Student: The target is a putative DNA methylase from bacteria. Which site on it does the nanobody face?

Target sequence: MYFLPYNRSLKEFSRELRNHSTLSEILLWNKLKAKNFRGYSFNRQKPLGNYIVDFYCKKLGLVIEVDGDSHVHPEAVLKDNVRQKVLEDLGLEFFRIPDAEIKRQMLEVLDSLNRLIDKLEEEKGLDKTNFV

Starting nanobody: EVQLVESGGGVVQPGRSLRLSCAASGFDISFYYMHWVRQAPGKGLEWIGNIIYYGATYYNPSLKSLVTISRDDSTNTLYLQMNSLRAEDTAIYYCARSNGGISSGAKVYWGKGTLVTVSS

Predicted structure:
Amino acid sequence: MYFLPYNRSLKEFSRELRNHSTLSEILLWNKLKAKNFRGYSFNRQKPLGNYIVDFYCKKLGLVIEVDGDSHVHPEAVLKDNVRQKVLEDLGLEFFRIPDAEIKRQMLEVLDSLNRLIDKLEEEKGLDKTNFV
Amino acid sequence: EVQLVESGGGVVQPGRSLRLSCAASGFDISFYYMHWVRQAPGKGLEWIGNIIYYGATYYNPSLKSLVTISRDDSTNTLYLQMNSLRAEDTAIYYCARSNGGISSGAKVYWGKGTLVTVSS
């Protein structure tokens, strides 16, 4: 069986996903900005080495990325393999979320992020000041 | 150590259904994207779909009506339900773990695969 003609016949779909990713980044930023999420400071559109990431928390070593095209472009994705690999080798943790989940399931997204932060605090020996 | 072990493959008649399992160990599947991918004889890898974090699922549009991905967090097991099987569904089926979509450049851990043969 072939890889499907996803790249070309889905050109309209890919354009639509890119448009929604912009909105989803705004929605997620509104939850993260001004230390609103567990008191952590996030930066958006942060340069890290030769790359720009959607959101970054230095204290946690955490990168958050909105996946605009979670439905597969295998050739396009191979380019990004180096980017995430390089950043992970520097000790950064990635939390990637499909655009649609931010729009439809924000509470579940935030719960998942909470679980990841709990894990990172334990692994890195950070104070658990966000727990009362 | 991360390990993924697929099972449930075998010979099945066209039109039948089949459920594949992927037993995961060394990590909690609810913290990752978990994928199913297949490779038909002489063909490249074809992404089937994934399930993430709290159970949201995404599918290859061409296969969406034929497959269902689920998982059981208490047994750390990923599942692929395939319906109305056709000869072209003959393939080695792999489960995979990543920290993002299969196309995101995230490091991918692969199982060894389980063969499904759809034959009359």

Tutor: The site centres on the target strand from E93 to P98, flanked by helices and loops that carry, among others, V77, Q84, E101, R115 and K119. Numbering runs sequentially along each chain, without an antibody scheme. Every structure and change in binding here is a prediction, not a measurement.

Student: Real talk, is F31L bad news for binding?

Tutor: No, good news: predicted binding rises. In CDR1, leucine rests against the target's R115 and K119 as phenylalanine does, but the pose shifts. The binder's Y32 gains a hydrogen bond to K119, and its N99 gains bonds to target Q84 and F94, while its Y33 loses hold of target D67 and P98. The smaller side chain may let the nanobody settle better. This variant becomes the parent, the running best on which new trials build.

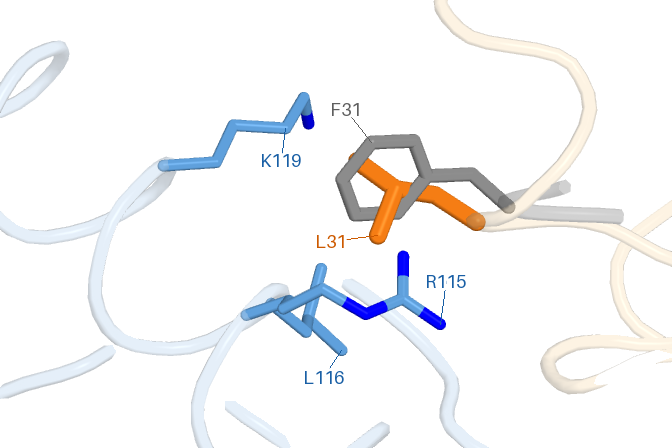
F31L beside target R115, L116 and K119, with the old side chain gray, the new one orange and target residues blue. Throughout, dashed lines are the polar contacts of just the one model drawn; the discussion ignores those that don't recur across predictions.

Student: Is Y32P an upgrade?

Tutor: No, a large predicted downgrade. The parent's tyrosine hydrogen-bonds to target K119, whereas the variant cannot be placed reliably. Proline cannot make that side-chain bond and restricts the backbone, so it may also distort CDR1.

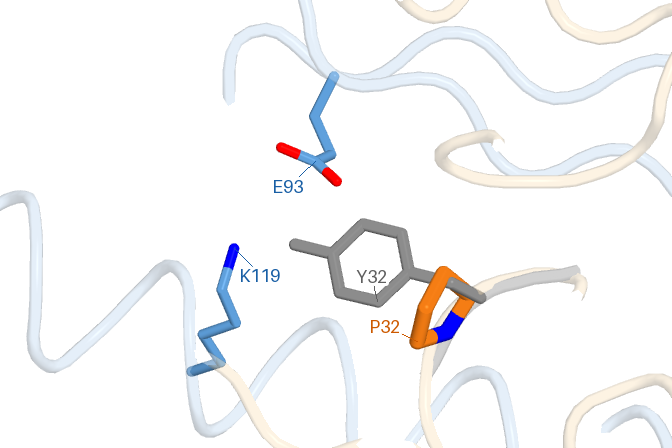
Y32P laid onto the parent's pose, near target E93 and K119.

Student: Is S30R together with Y54A favourable or unfavourable for binding?

Tutor: Strongly unfavourable in the prediction, with no dependable pose. In the parent, S30 hydrogen-bonds to target R115, while Y54 in CDR2 bonds to target E101 and lies across E101, Q105, E108 and V109. Alanine removes that broad ring, and arginine puts positive charge near R115. Either substitution could be responsible.

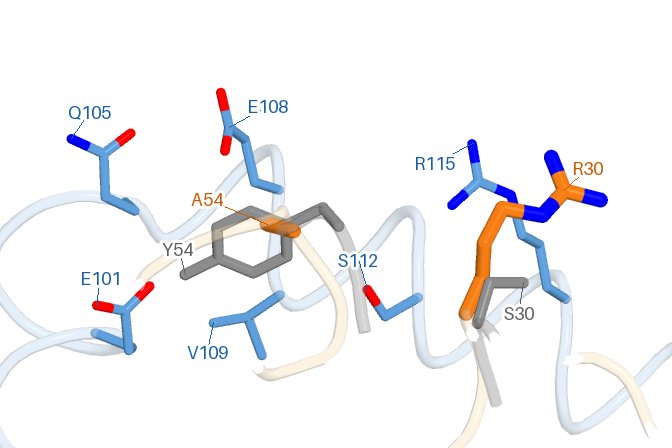
Y54A and S30R with target E101, Q105, E108, V109, S112 and R115.

Student: Should I102L go into the affinity-maturation round?

Tutor: Optional; predicted binding seems about the same. Isoleucine at this CDR3 position has no consistent partner, while the differently branched leucine reaches the target's V77. That hydrophobic contact brings no clear benefit here, so the parent stays.

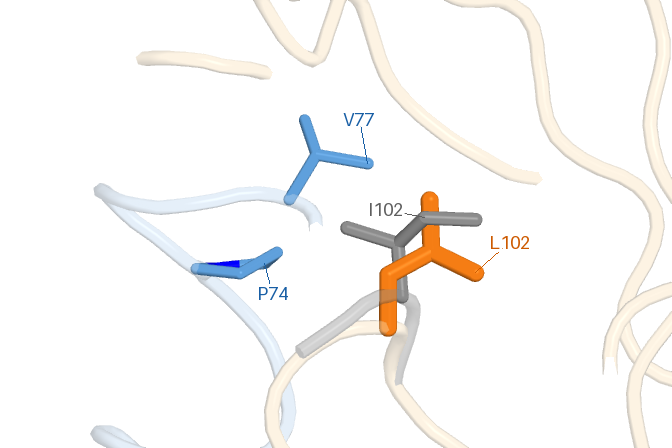
I102L near target P74 and V77.

Student: Is S30T with A106G bad news for binding?

Tutor: No, good news: computed binding improves, and both enter the parent. Threonine keeps serine's hydrogen bond to target R115, which gains a salt bridge from the binder's D28. In CDR3, alanine leans on target Q84, whereas glycine only grazes Q84, K85 and E88. Threonine might steady CDR1, or glycine might ease the fit against that helix, but this trial cannot separate them.

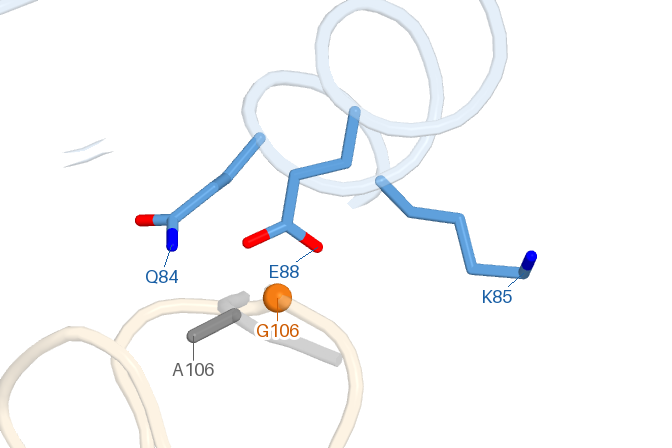
A106G beside target Q84, K85 and E88.

Student: Is G100Q an upgrade?

Tutor: No, the prediction is a steep downgrade. The parent's glycine just brushes target R96, and with glutamine no trustworthy arrangement emerges. CDR3 may lack room for a side chain here, or may need glycine's backbone freedom.

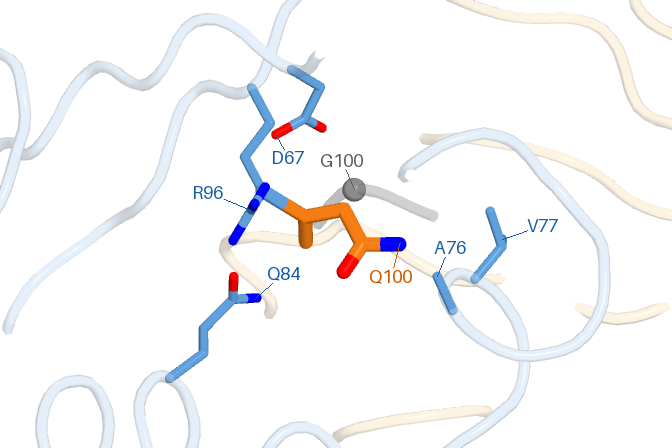
G100Q among target D67, A76, V77, Q84 and R96.

Student: Tell me whether N99L is favourable or unfavourable.

Tutor: Predicted to be very unfavourable. The parent's N99 sits against target F94 and hydrogen-bonds to its backbone and to E93, while its own backbone bonds to target Q84. The leucine variant has no reliable pose. Leucine is similar in size but lacks the amide, which suggests that polar bonding matters here.

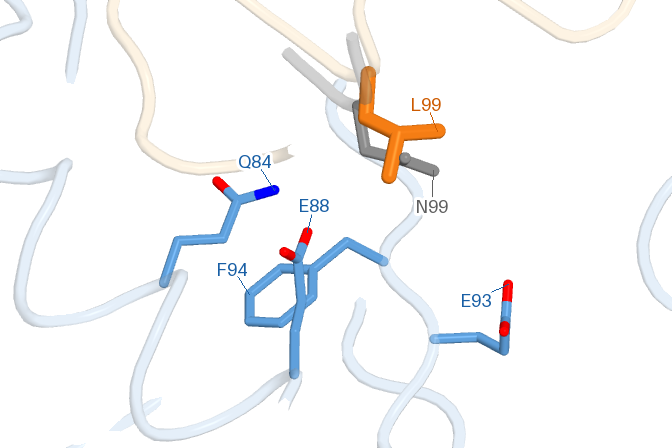
N99L with target Q84, E88, E93 and F94.

Student: Should Y53F go into affinity maturation?

Tutor: No; it seems to undermine modelled binding. This CDR2 tyrosine contacts the target's F95, R96, I97 and S112 and hydrogen-bonds to the R96 backbone. Phenylalanine retains only F95 and S112. The two differ by just a hydroxyl, which probably pins the ring to the strand.

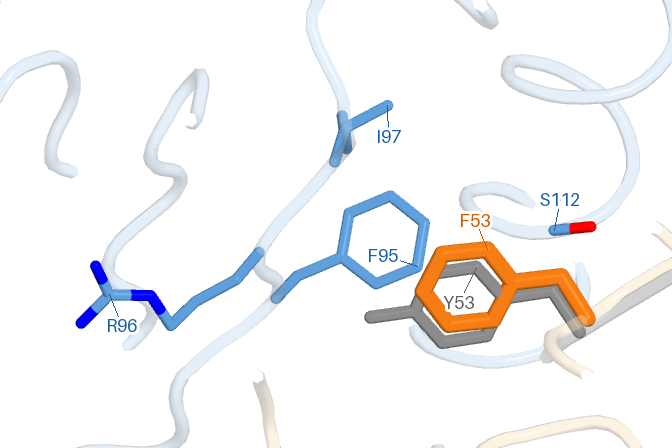
Y53F against target F95, R96, I97 and S112.

Student: On the current parent, is I102L bad news?

Tutor: No, good news: predicted binding rises, and leucine joins the parent. Again it reaches target V77 where isoleucine has no lasting contact, though the binder's Y58 stops packing against target E101. The parent now carries S30T and A106G, so the benefit may depend on that background, but the contacts do not explain the difference.

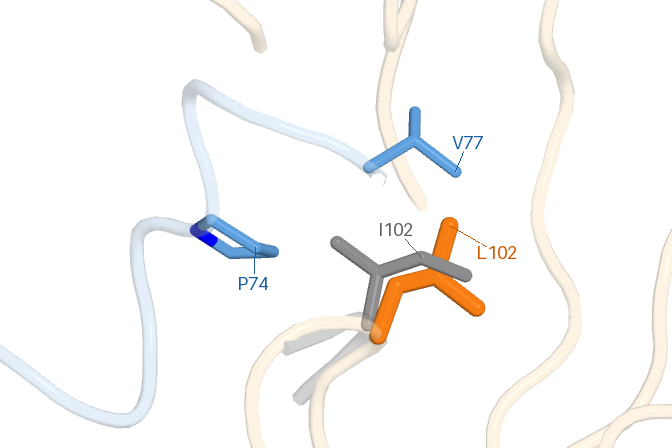
I102L beside target P74 and V77.

Student: Is G106A plus K107A an upgrade?

Tutor: No, a major downgrade, as computed. Alanine at binder position 106 again leans on target Q84, and position 107 keeps its backbone bond to target E88. The binder's S104 gains a backbone bond to target N81, but its N99 no longer nestles against target F94. The restored methyl might displace CDR3, or losing lysine's charge near E88 might hurt; neither is tested alone.

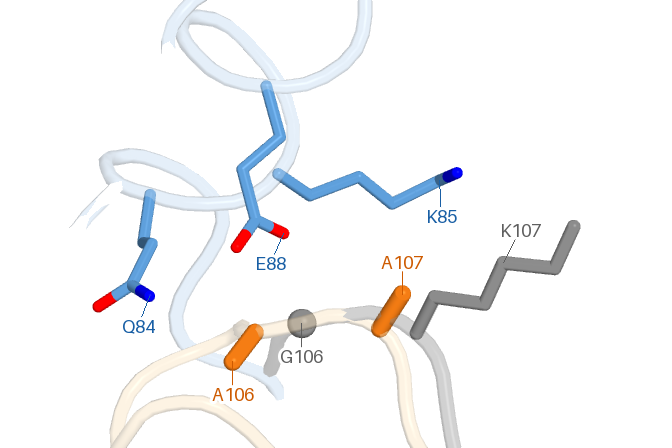
G106A and K107A near target Q84, K85 and E88.

Student: Is G105Y favourable or unfavourable?

Tutor: Unfavourable, by a wide predicted margin. Glycine skims the target's K79, N81, Q84 and K85. Tyrosine instead lies against target R96, and the binder's S104 loses its own contact there. Although binder K107 gains a salt bridge to target D89, the bulky ring probably forces a poorer arrangement of CDR3.

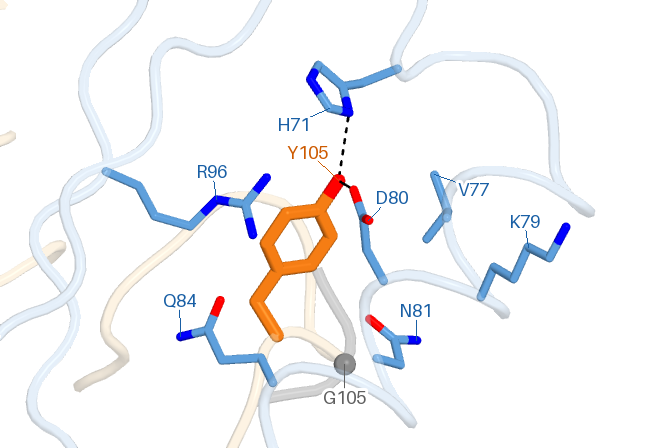
G105Y among target H71, V77, K79, D80, N81, Q84 and R96.

Student: Does Y33Q belong in the affinity-maturation round?

Tutor: No; it is expected to undermine binding severely. This CDR1 tyrosine both rests on target R96 and hydrogen-bonds to its backbone. Glutamine keeps the bond but loses the packing, and the binder's N99 loses its bonds to target Q84 and F94. A hydrogen bond alone apparently cannot replace the ring.

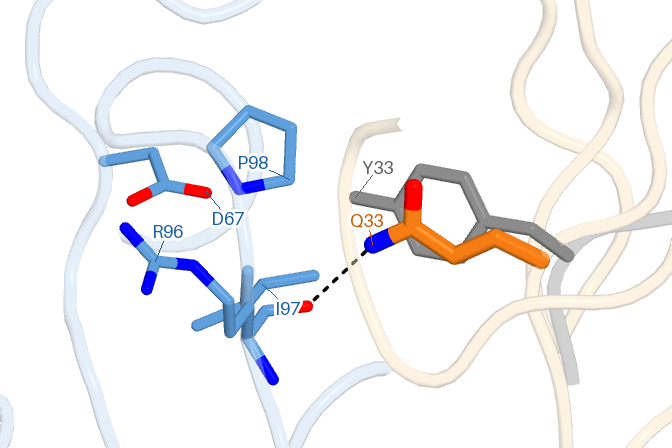
Y33Q with target D67, R96, I97 and P98.

Student: Is Y33K bad news for binding?

Tutor: Yes, predicted binding suffers badly, and the pose becomes uncertain. Lysine lacks the flat face that tyrosine offers target R96, and its positive charge may also repel that arginine.

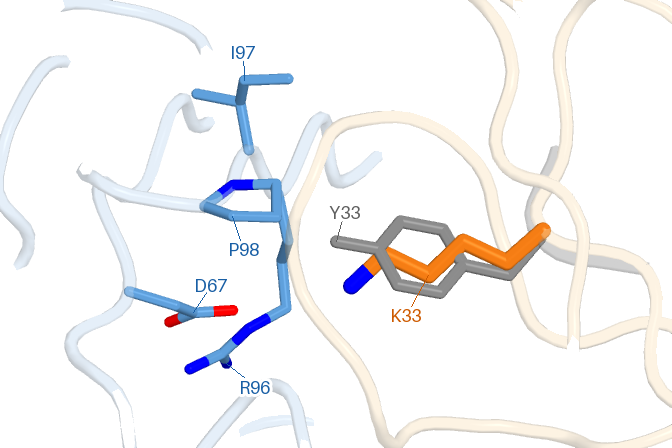
Y33K laid onto the parent's pose, near target D67, R96, I97 and P98.

Student: Is Y33D an upgrade?

Tutor: No, a large computed downgrade, with no convincing placement. Aspartate could in principle attract target R96, but it offers little surface to replace tyrosine's packing. Neutral, positive and negative replacements all fare poorly, pointing to the missing ring as the shared cause.

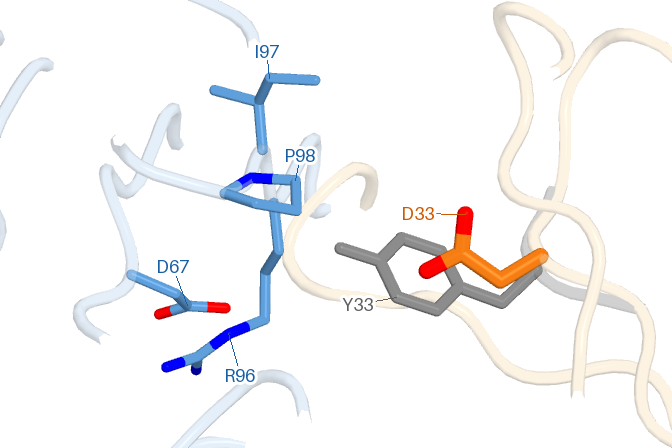
Y33D laid onto the parent's pose, beside target D67, R96, I97 and P98.

Student: Would you call G101D favourable or unfavourable?

Tutor: Neither; it looks neutral in the prediction. Glycine makes only glancing contact with target H71. Aspartate touches target V72 but brings its negative charge close to D67, and the binder's W47 loses contact with target P74. Gain and cost may cancel, and the parent stays.

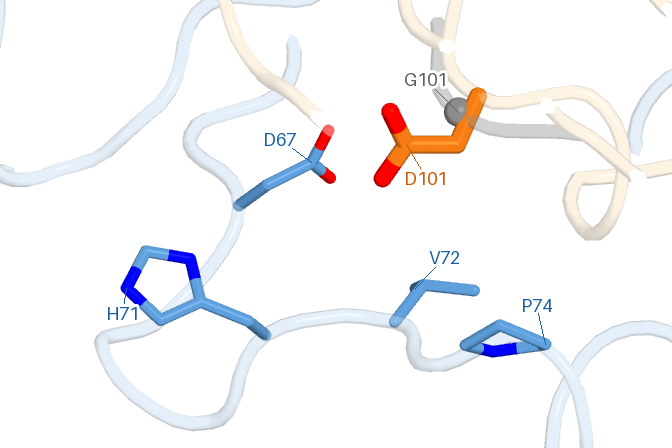
G101D near target D67, H71, V72 and P74.

Student: Which design ranks highest overall?

Tutor: The one carrying S30T, F31L, I102L and A106G. It is predicted to bind far better than the start, with a confidently modelled interface.

Its sequence: EVQLVESGGGVVQPGRSLRLSCAASGFDITLYYMHWVRQAPGKGLEWIGNIIYYGATYYNPSLKSLVTISRDDSTNTLYLQMNSLRAEDTAIYYCARSNGGLSSGGKVYWGKGTLVTVSS

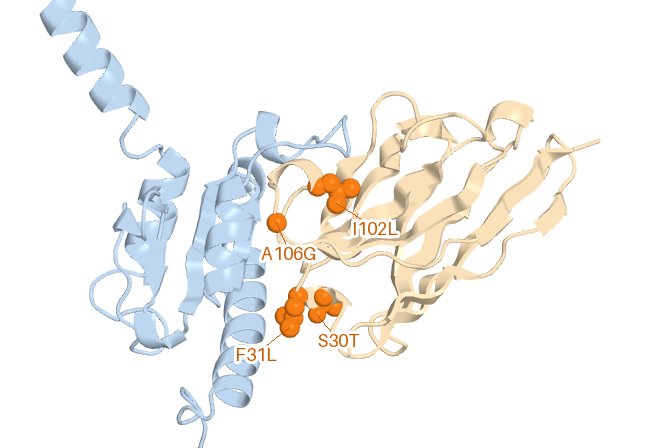
The whole final complex, with the target pale blue, the binder pale orange and side chains that differ from the start as orange spheres.

Student: So what does this target want from a binder?

Tutor: The predictions favour side chains that both pack against the central strand and hydrogen-bond to its backbone: the binder's Y33, Y53 and N99. Its Y54 and Y58 add bonds to target E101. Facing the target's R115 and K119, the favoured CDR1 offers acidic D28, hydrogen-bonding T30 and Y32, and leucine rather than phenylalanine at 31. In CDR3, the predictions favour glycine at 100 and 105, G106 in company with T30, and, on that background, hydrophobic L102 against target V77.

They argue against removing the binder's ring at 33, hydroxyl at 53 or amide at 99, and against proline at 32 or bulk at 100 and 105. They also disfavour S30R with Y54A, and G106A with K107A, though only as pairs.